The starting design was an antibody Fv modelled against an Immunity protein 35 domain-containing protein from Pseudomonadota.

The target sequence: MLTYNQALKLAETWCHVLCGDGVEIVINKVIKKPYGWIFFYQNSTFLTSDDYQHALIGNAPIIIDRINGEIRVTGTSKSLSEYLTDYEATIPKARLDLSLPNEP

The starting design: VH: DVQLKQSGSSLVQPSQSLSVTCTVSGFPSADDDTHWVRQSPGKGLEWLGVIWFDGQTTYNAAFISRLSITKDNSKSQVFFKMNSLQARDTAIYYCAREVELLSGLFAMAYWGQGTSVTVSS VL: DIQVTQTPSSLSASLGGKVTITCKTSQDIRKYLAWYQHKPGKGPRLLIHYTKILQPGIPSRFSGSGSGRDYSFSISNLEPEDIATYYCLQTYGTDTFGGGTKLEIK

Modelled complex:
Amino acid sequence: MLTYNQALKLAETWCHVLCGDGVEIVINKVIKKPYGWIFFYQNSTFLTSDDYQHALIGNAPIIIDRINGEIRVTGTSKSLSEYLTDYEATIPKARLDLSLPNEP
Amino acid sequence: DVQLKQSGSSLVQPSQSLSVTCTVSGFPSADDDTHWVRQSPGKGLEWLGVIWFDGQTTYNAAFISRLSITKDNSKSQVFFKMNSLQARDTAIYYCAREVELLSGLFAMAYWGQGTSVTVSS
Amino acid sequence: DIQVTQTPSSLSASLGGKVTITCKTSQDIRKYLAWYQHKPGKGPRLLIHYTKILQPGIPSRFSGSGSGRDYSFSISNLEPEDIATYYCLQTYGTDTFGGGTKLEIK
């Protein structure tokens, strides 16, 4: 199973490759689940400057699977709670019964 | 908008328990987290704990042995209980709602009116 | 635990003036810092989150800055309604308020 640091590296790489340079993970809001982690992200230029023109709007957090590192993008048409409920309905019960990932 | 209304003021005897109910109304998100904060004379604001949207809790280490936060989503209510109160626990207790303000950034933007708690000497 | 040292504990300033409040943290908090205004009889009011992002409806004379372990909050063109106690809050780790700054206007 992945460690938190391995999952964070995957999330950072995903942001760099798919969202472009200058997107970083919001590290103070990582949600832990038995199946992995949910990561939020935002434009790093916005996070370091006053220029709201670089702010990401409508970006959706990603789920990283604890076992294989699979990345699933949520959405913006409903709440995160609703996206997580839908995702969890597709996961075998044994995986939902795992203990939460250990923190670094 | 989201509104938080707290149960009223309390006078508590030493060693007794405090219970405060925070009722959330308006258009709250299912993704919001509820924090508890107190303001005591001379000490300012002090963070006590949070119940996350999924029911997990995190408590300030100084209070973990005597603090319990629970909720009932069907009633949009959050319940704060603190045991073994002493005079130093005299304070105004607040619930606060942490919401997503900008995609991925969160802060406690909505606050209850406060519950004044006096622990008699 | 992350320690937060807010200075000064109180200050007095003139109408139309400028004041600056600082918060120092025991470790790098990656700009996860908010500023609150607290007046008697009311719940705290969020002014700024993520070091410098101003809440809607808060006047632009309020500002925040900083990085790493050192953060500042300023109010320019002071008005009577600014009489309050101000707090920083670090949110990188377990939430921790600064000790507060009581602002009086003379």

Residues are numbered sequentially along each chain, not by an antibody convention. Every structure and binding outcome described here was computed, and none was measured.

The light chain lay along the target's loop from Val26 to Asn28 and reached over to the helix carrying Phe46 and Leu47. The third heavy-chain loop shared that helix and also met the target's Phe40, Gln42 and Asn59. The other heavy-chain loops extended to the target's Ile31 and the helix beginning at Leu80, while acidic heavy-chain residues paired with its Lys29 and Lys33. Each design was made from the best one so far, the parent, and compared with it.

## Heavy-chain Ser103Ala

Heavy-chain Ser103, here replaced by alanine, had hydrogen bonded to the target's Asn59 and, through its own backbone, to Gln42. Predicted affinity was neither raised nor lowered, and the parent stayed. Alanine gave up those bonds and rested on the target's Leu56, suggesting that a small nonpolar contact could stand in for them.

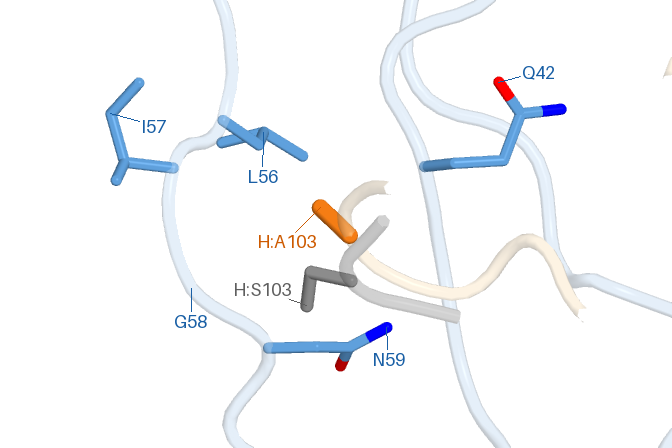
Heavy-chain Ser103Ala near the target's Gln42, Leu56 and Asn59, with the old side chain gray, the new one orange and target residues blue. Dashes in these pictures mark polar contacts in a single prediction; the description keeps to bonds found in a majority of the models.

## Light-chain Lys31Arg

Light-chain Lys31, which only grazed the target's Leu47 and Thr48, became arginine. The result was a predicted gain in affinity, and this design became the parent. Arginine made only glancing contact with the target's Glu24 and Thr48. Its broad, positive tip may have suited the nearby glutamate, but the contacts did not really explain the gain.

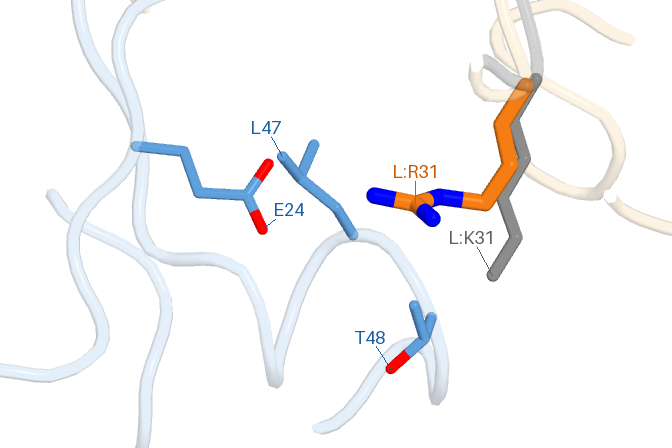
Light-chain Lys31Arg beside the target's Glu24, Leu47 and Thr48.

## Light-chain Ile53Leu

Next, leucine replaced light-chain Ile53, which lay against the target's Phe46. Set against the parent, modelled binding was indistinguishable, and the change was not kept. Leucine touched the same ring, so either branching of this hydrophobic side chain seemed to serve.

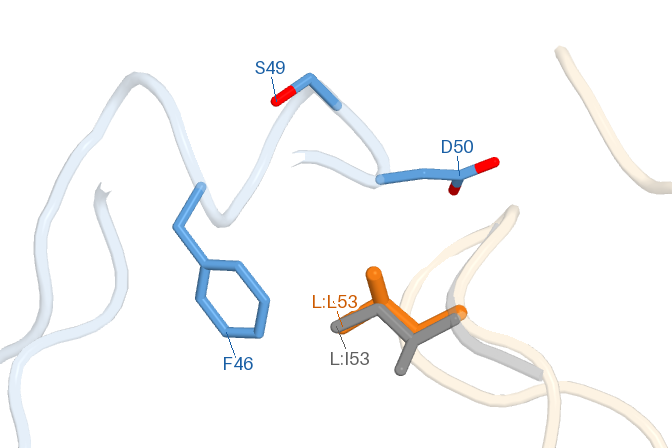
Light-chain Ile53Leu near the target's Phe46, Ser49 and Asp50.

## Light-chain Tyr32Gln

Consider glutamine in place of light-chain Tyr32, which covered the target's Val26, Ile27 and Asn28 and hydrogen bonded to the Ile27 backbone. Predicted affinity was lowered. Glutamine still touched Ile27 and Asn28 and bonded to the Asn28 backbone, but it left Val26, and light-chain Thr91 lost its backbone bond to Asn28. A flexible amide probably supported this loop less well than a flat ring.

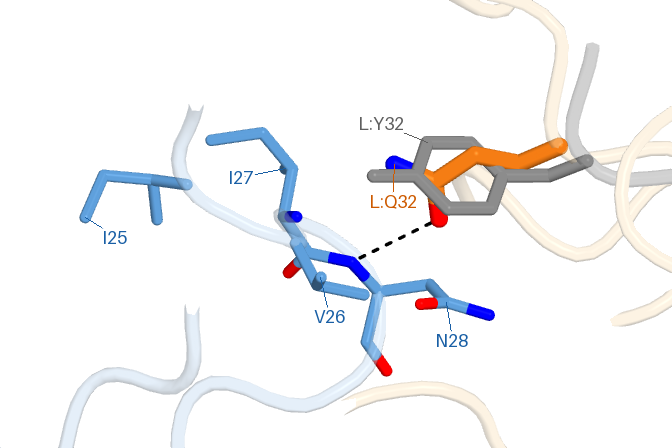
Light-chain Tyr32Gln along the target's Val26, Ile27 and Asn28.

## Light-chain Tyr32Arg

The same tyrosine, lying across the target's Val26 to Asn28, was then replaced by arginine. This brought a large predicted loss of affinity. The complex could not be modelled with confidence, leaving no new contacts to trust. Length and hydrogen-bonding ability were apparently no substitute for the aromatic ring.

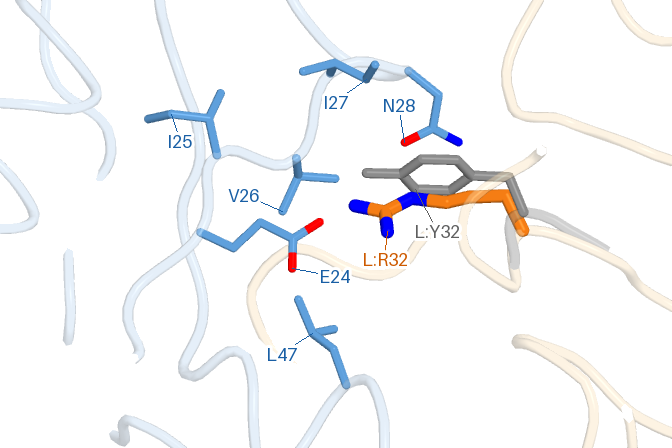
Light-chain Tyr32Arg with the target's Glu24 to Asn28 and Leu47.

## Heavy-chain Phe106Leu

Heavy-chain Phe106, nestled against the target's Lys29 and Phe40, became leucine. Predicted binding was far inferior to the parent's, and no reliable arrangement of the complex emerged. A phenyl ring can meet both another ring and the hydrocarbon stem of a lysine, and the smaller leucine presumably could not fill that role.

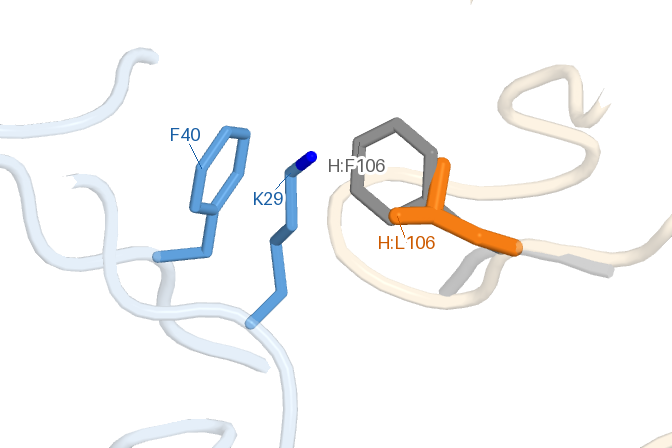
Heavy-chain Phe106Leu beside the target's Lys29 and Phe40.

## Heavy-chain Phe53Leu

Leucine also took the place of heavy-chain Phe53, which touched the target's Ile31, Ser81 and Leu84. Predicted affinity fell sharply, and the binder's placement became uncertain. The phenyl ring had spanned a strand and a helix of the target, a job for which hydrophobicity alone may have been insufficient.

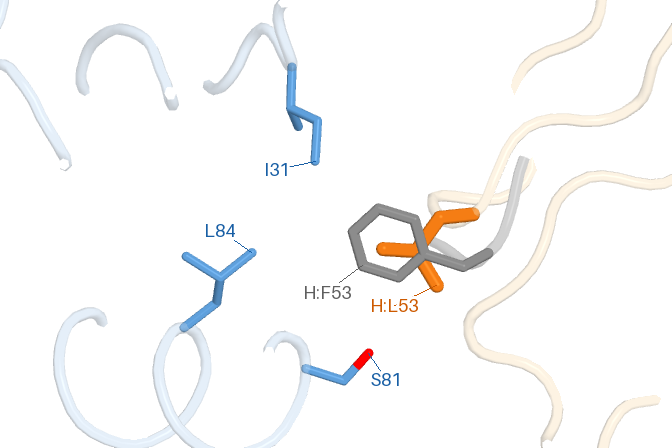
Heavy-chain Phe53Leu among the target's Ile31, Ser81 and Leu84.

## Heavy-chain Ser103Tyr

Heavy-chain Ser103, bonded to the target's Gln42 and Asn59, was now replaced by tyrosine. The predicted loss of affinity was large. The backbone bond to Gln42 survived, but the Asn59 bonds vanished, and heavy-chain Leu105 lost touch with the target's Val26. Since alanine had shed the Asn59 bonds without penalty, bulk was the likelier problem.

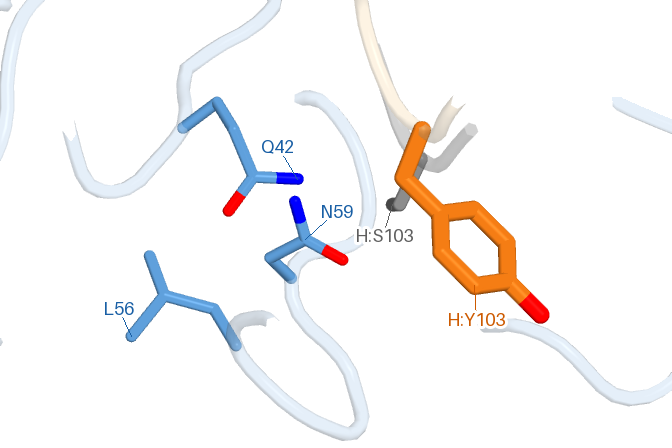
Heavy-chain Ser103Tyr near the target's Gln42, Leu56 and Asn59.

## Heavy-chain Asp54Pro

Proline replaced heavy-chain Asp54, which formed a salt bridge with the target's Lys33. Against the parent, modelled binding was inferior. Proline merely leaned on the lysine. The cost could have come from the missing charge without enough compensating contact, or from proline's constraint on the loop backbone.

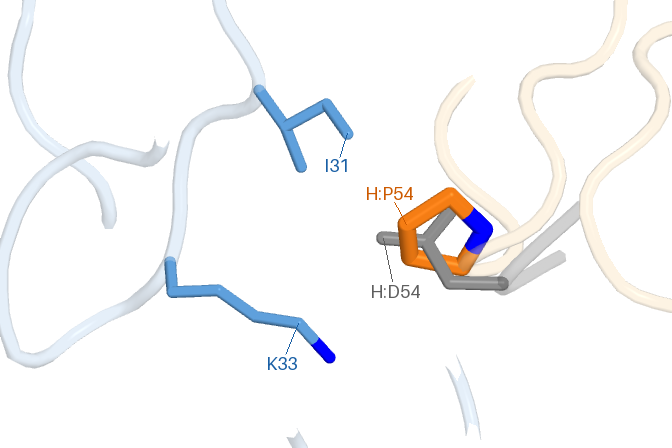
Heavy-chain Asp54Pro beside the target's Ile31 and Lys33.

## Heavy-chain Asp31Phe

Consider phenylalanine at heavy-chain Asp31, which touched the target's Ser79 and Leu80 and hydrogen bonded to the Leu80 and Ser81 backbone and the Ser81 side chain. Predicted affinity was greatly lowered, with no dependable model of the complex. The start of a helix exposes backbone NH groups and a partial positive charge. Aspartate suits both, and a phenyl ring probably left them unsatisfied.

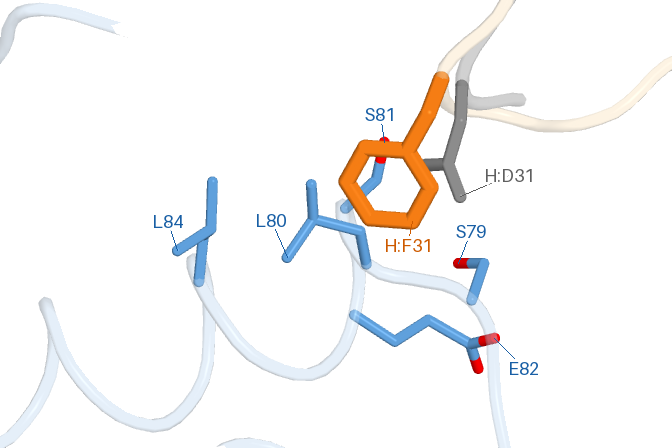
Heavy-chain Asp31Phe, laid onto the earlier design's pose, near the target's Ser79, Leu80 and Ser81.

## Heavy-chain Asp33Glu

Heavy-chain Asp33, salt bridged to the target's Lys29, was lengthened to glutamate. The outcome was a predicted loss of affinity. The salt bridge persisted, so the contacts offered no explanation, although the extra methylene may have fitted awkwardly.

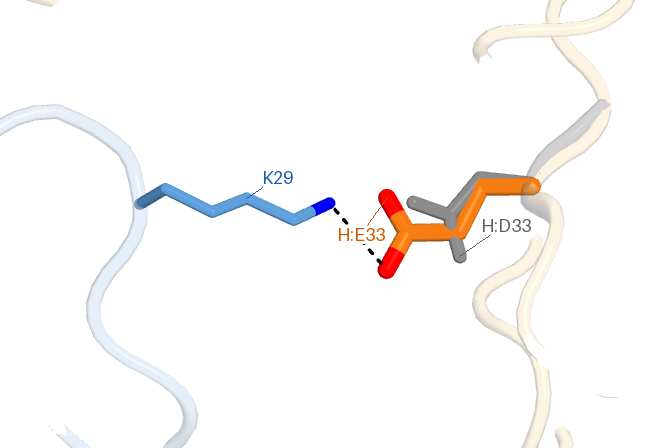
Heavy-chain Asp33Glu facing the target's Lys29.

## Heavy-chain Leu102Phe

Heavy-chain Leu102, resting on the target's Phe46, became phenylalanine. Its predicted binding was superior, making this design the new parent. The ring kept Phe46 and also reached the target's Tyr52, while light-chain Ile53 picked up a contact with Asp50. The larger, flatter side chain probably filled this aromatic patch more completely.

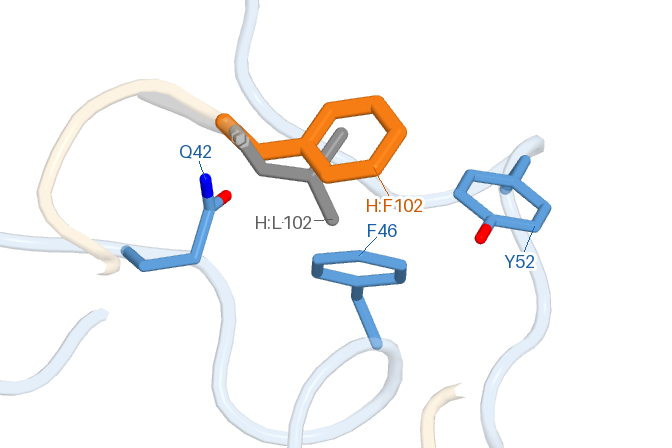
Heavy-chain Leu102Phe near the target's Gln42, Phe46 and Tyr52.

## Heavy-chain Phe53His

Histidine was tried at heavy-chain Phe53, whose ring met the target's Ile31, Ser81 and Leu84. Relative to the parent, predicted affinity dropped steeply. Histidine retained only Ile31, and nearby, heavy-chain Ala30 lost its backbone bond to Ser81. Together with the leucine result, this suggested a need for a ring both large and nonpolar.

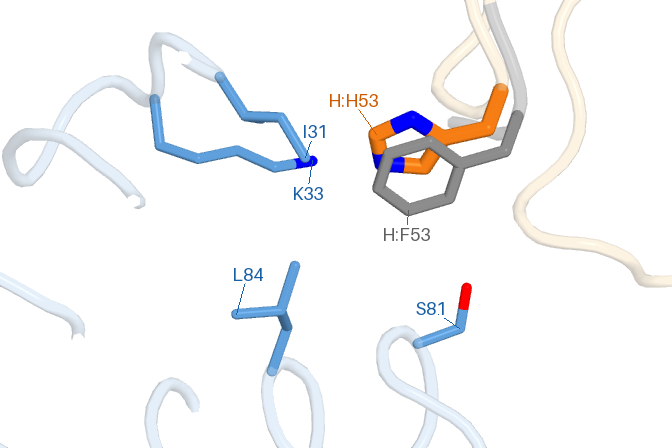
Heavy-chain Phe53His among the target's Ile31, Ser81 and Leu84.

## Light-chain Arg31Ser

Light-chain Arg31, by now lying against the target's Thr48, was shortened to serine. A predicted loss of affinity followed, so arginine stayed. Serine made no lasting contact with the target. Light-chain Lys52 took up Thr48, but heavy-chain Leu105 lost the target's Phe46. Reach, and perhaps positive charge, seemed useful at position 31.

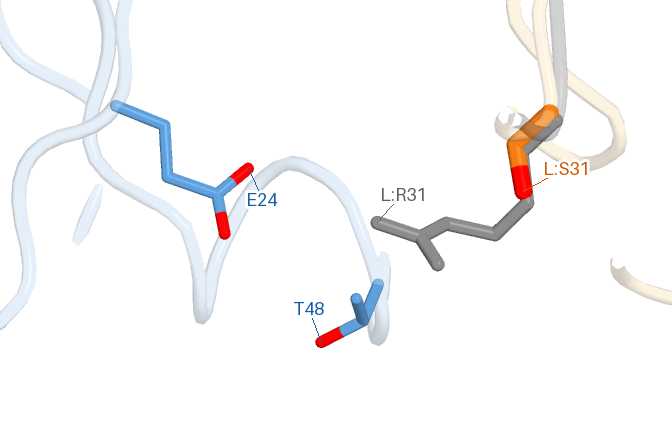
Light-chain Arg31Ser near the target's Glu24 and Thr48.

## Heavy-chain Asp31Asn

Asparagine replaced heavy-chain Asp31, which capped the target's helix at Ser79 to Ser81. Modelled binding was far inferior to the parent's. Asparagine kept the bonds to the Leu80 and Ser81 backbone but lost Ser79 and the bond to the Ser81 side chain, and heavy-chain Ala30 also lost its Ser81 bond. With size nearly unchanged, this pointed to the charged carboxylate itself, which phenylalanine had also lacked.

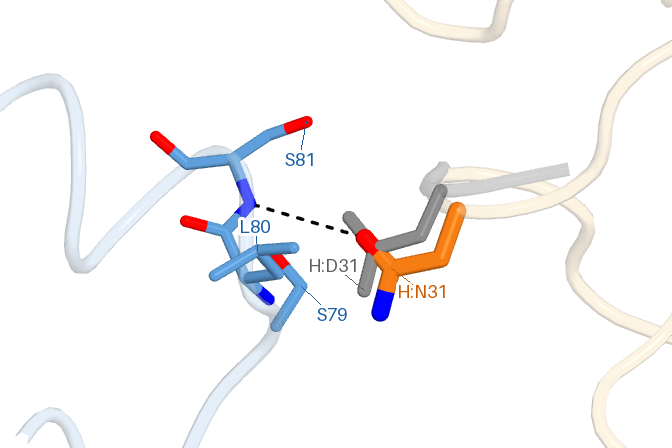
Heavy-chain Asp31Asn at the target's Ser79, Leu80 and Ser81.

## Light-chain Tyr50Arg

Consider arginine in place of light-chain Tyr50, which rested on the target's Leu47. Predicted affinity was raised, and this design became the parent. Arginine kept the Leu47 contact and added a salt bridge to the target's Glu24, while light-chain Arg31 gained a bond to the Leu47 backbone. Its long stem likely did the tyrosine's packing while its tip supplied a complementary charge.

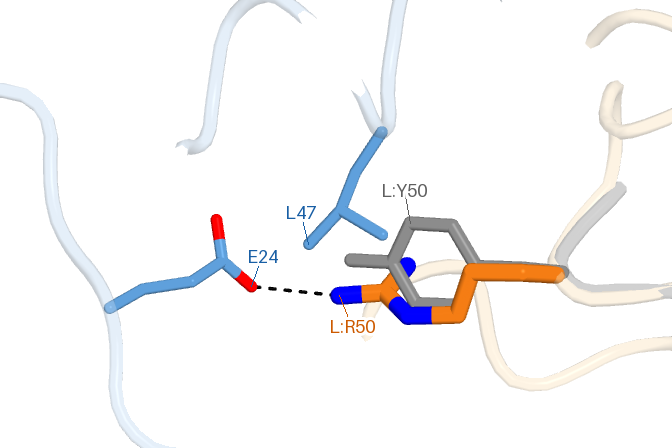
Light-chain Tyr50Arg beside the target's Glu24 and Leu47.

## Light-chain Tyr32Gln in a new setting

On this parent, glutamine again replaced light-chain Tyr32, which touched the target's Ile27 and Asn28 and bonded to the Ile27 backbone. The result was a large predicted loss of affinity. Glutamine held only Asn28, light-chain Arg30 lost Ile27, and light-chain Arg31 lost its bond to Leu47. The ring seemed to help position its neighbours as well as make its own contacts.

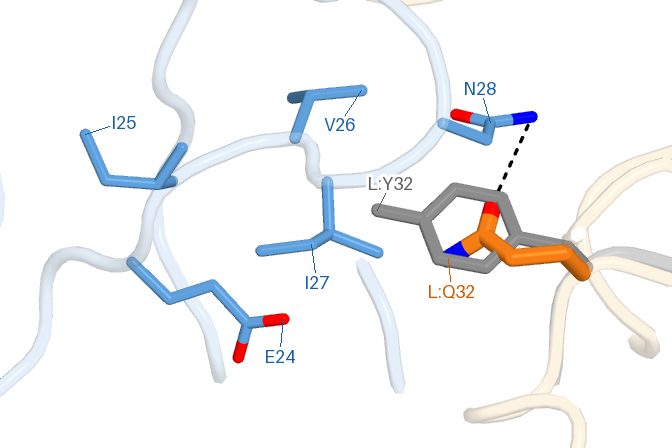
Light-chain Tyr32Gln along the target's Glu24 to Asn28.

## Heavy-chain Asp54Tyr

Heavy-chain Asp54, paired with the target's Lys33, became tyrosine. Predicted binding was indistinguishable from that of the parent, which was retained. Tyrosine exchanged the salt bridge for contact with the target's Ile31, and heavy-chain Phe53 gained Leu80 and Ser81. This packing plausibly made up for the charge in a way that proline had not.

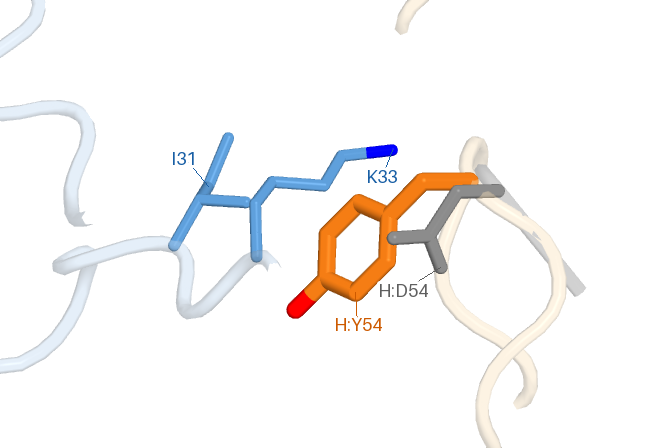
Heavy-chain Asp54Tyr beside the target's Ile31 and Lys33.

## The best design and the target's preferences

The best design carried heavy-chain Leu102Phe together with light-chain Lys31Arg/Tyr50Arg. It was predicted to bind far better than the starting design, and its interface was modelled with confidence.

Its sequence: VH: DVQLKQSGSSLVQPSQSLSVTCTVSGFPSADDDTHWVRQSPGKGLEWLGVIWFDGQTTYNAAFISRLSITKDNSKSQVFFKMNSLQARDTAIYYCAREVELFSGLFAMAYWGQGTSVTVSS VL: DIQVTQTPSSLSASLGGKVTITCKTSQDIRRYLAWYQHKPGKGPRLLIHRTKILQPGIPSRFSGSGSGRDYSFSISNLEPEDIATYYCLQTYGTDTFGGGTKLEIK

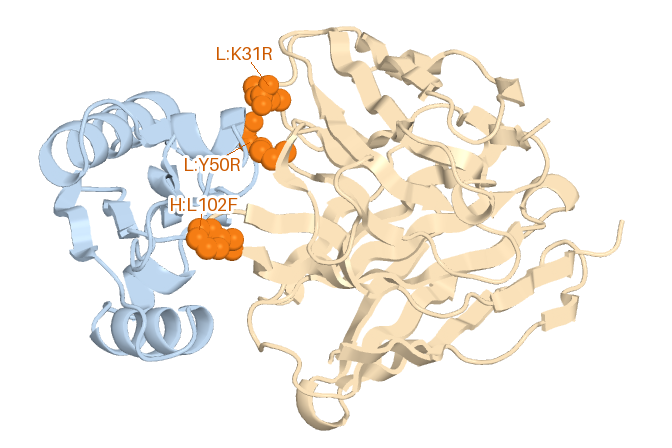
The whole final complex, with the target pale blue, the binder pale orange and side chains that differ from the start as orange spheres.

The predictions favored aromatic rings at the core of the interface: heavy-chain Phe53 on the target's Ile31 and Leu84, heavy-chain Phe106 on Lys29 and Phe40, and light-chain Tyr32 on Ile27 and Asn28. They also favored heavy-chain Phe102, which in the final model met the target's Phe46, Tyr52, Ala55 and Ile57.

Around those rings, they favored well-placed charges. Aspartate was preferred at heavy-chain 31, capping the target's helix, and at heavy-chain 33, facing Lys29. Arginine was preferred at light-chain 31 and 50, near the target's Glu24, Leu47 and Thr48.

There was some latitude, since light-chain 53 accepted isoleucine or leucine, heavy-chain 103 serine or alanine, and heavy-chain 54 aspartate or tyrosine. The predictions argued against smaller or more polar substitutes for the core rings, bulk at heavy-chain 103, proline at heavy-chain 54 and a short side chain at light-chain 31. They also disfavored even the conservative moves to asparagine at heavy-chain 31 and glutamate at heavy-chain 33.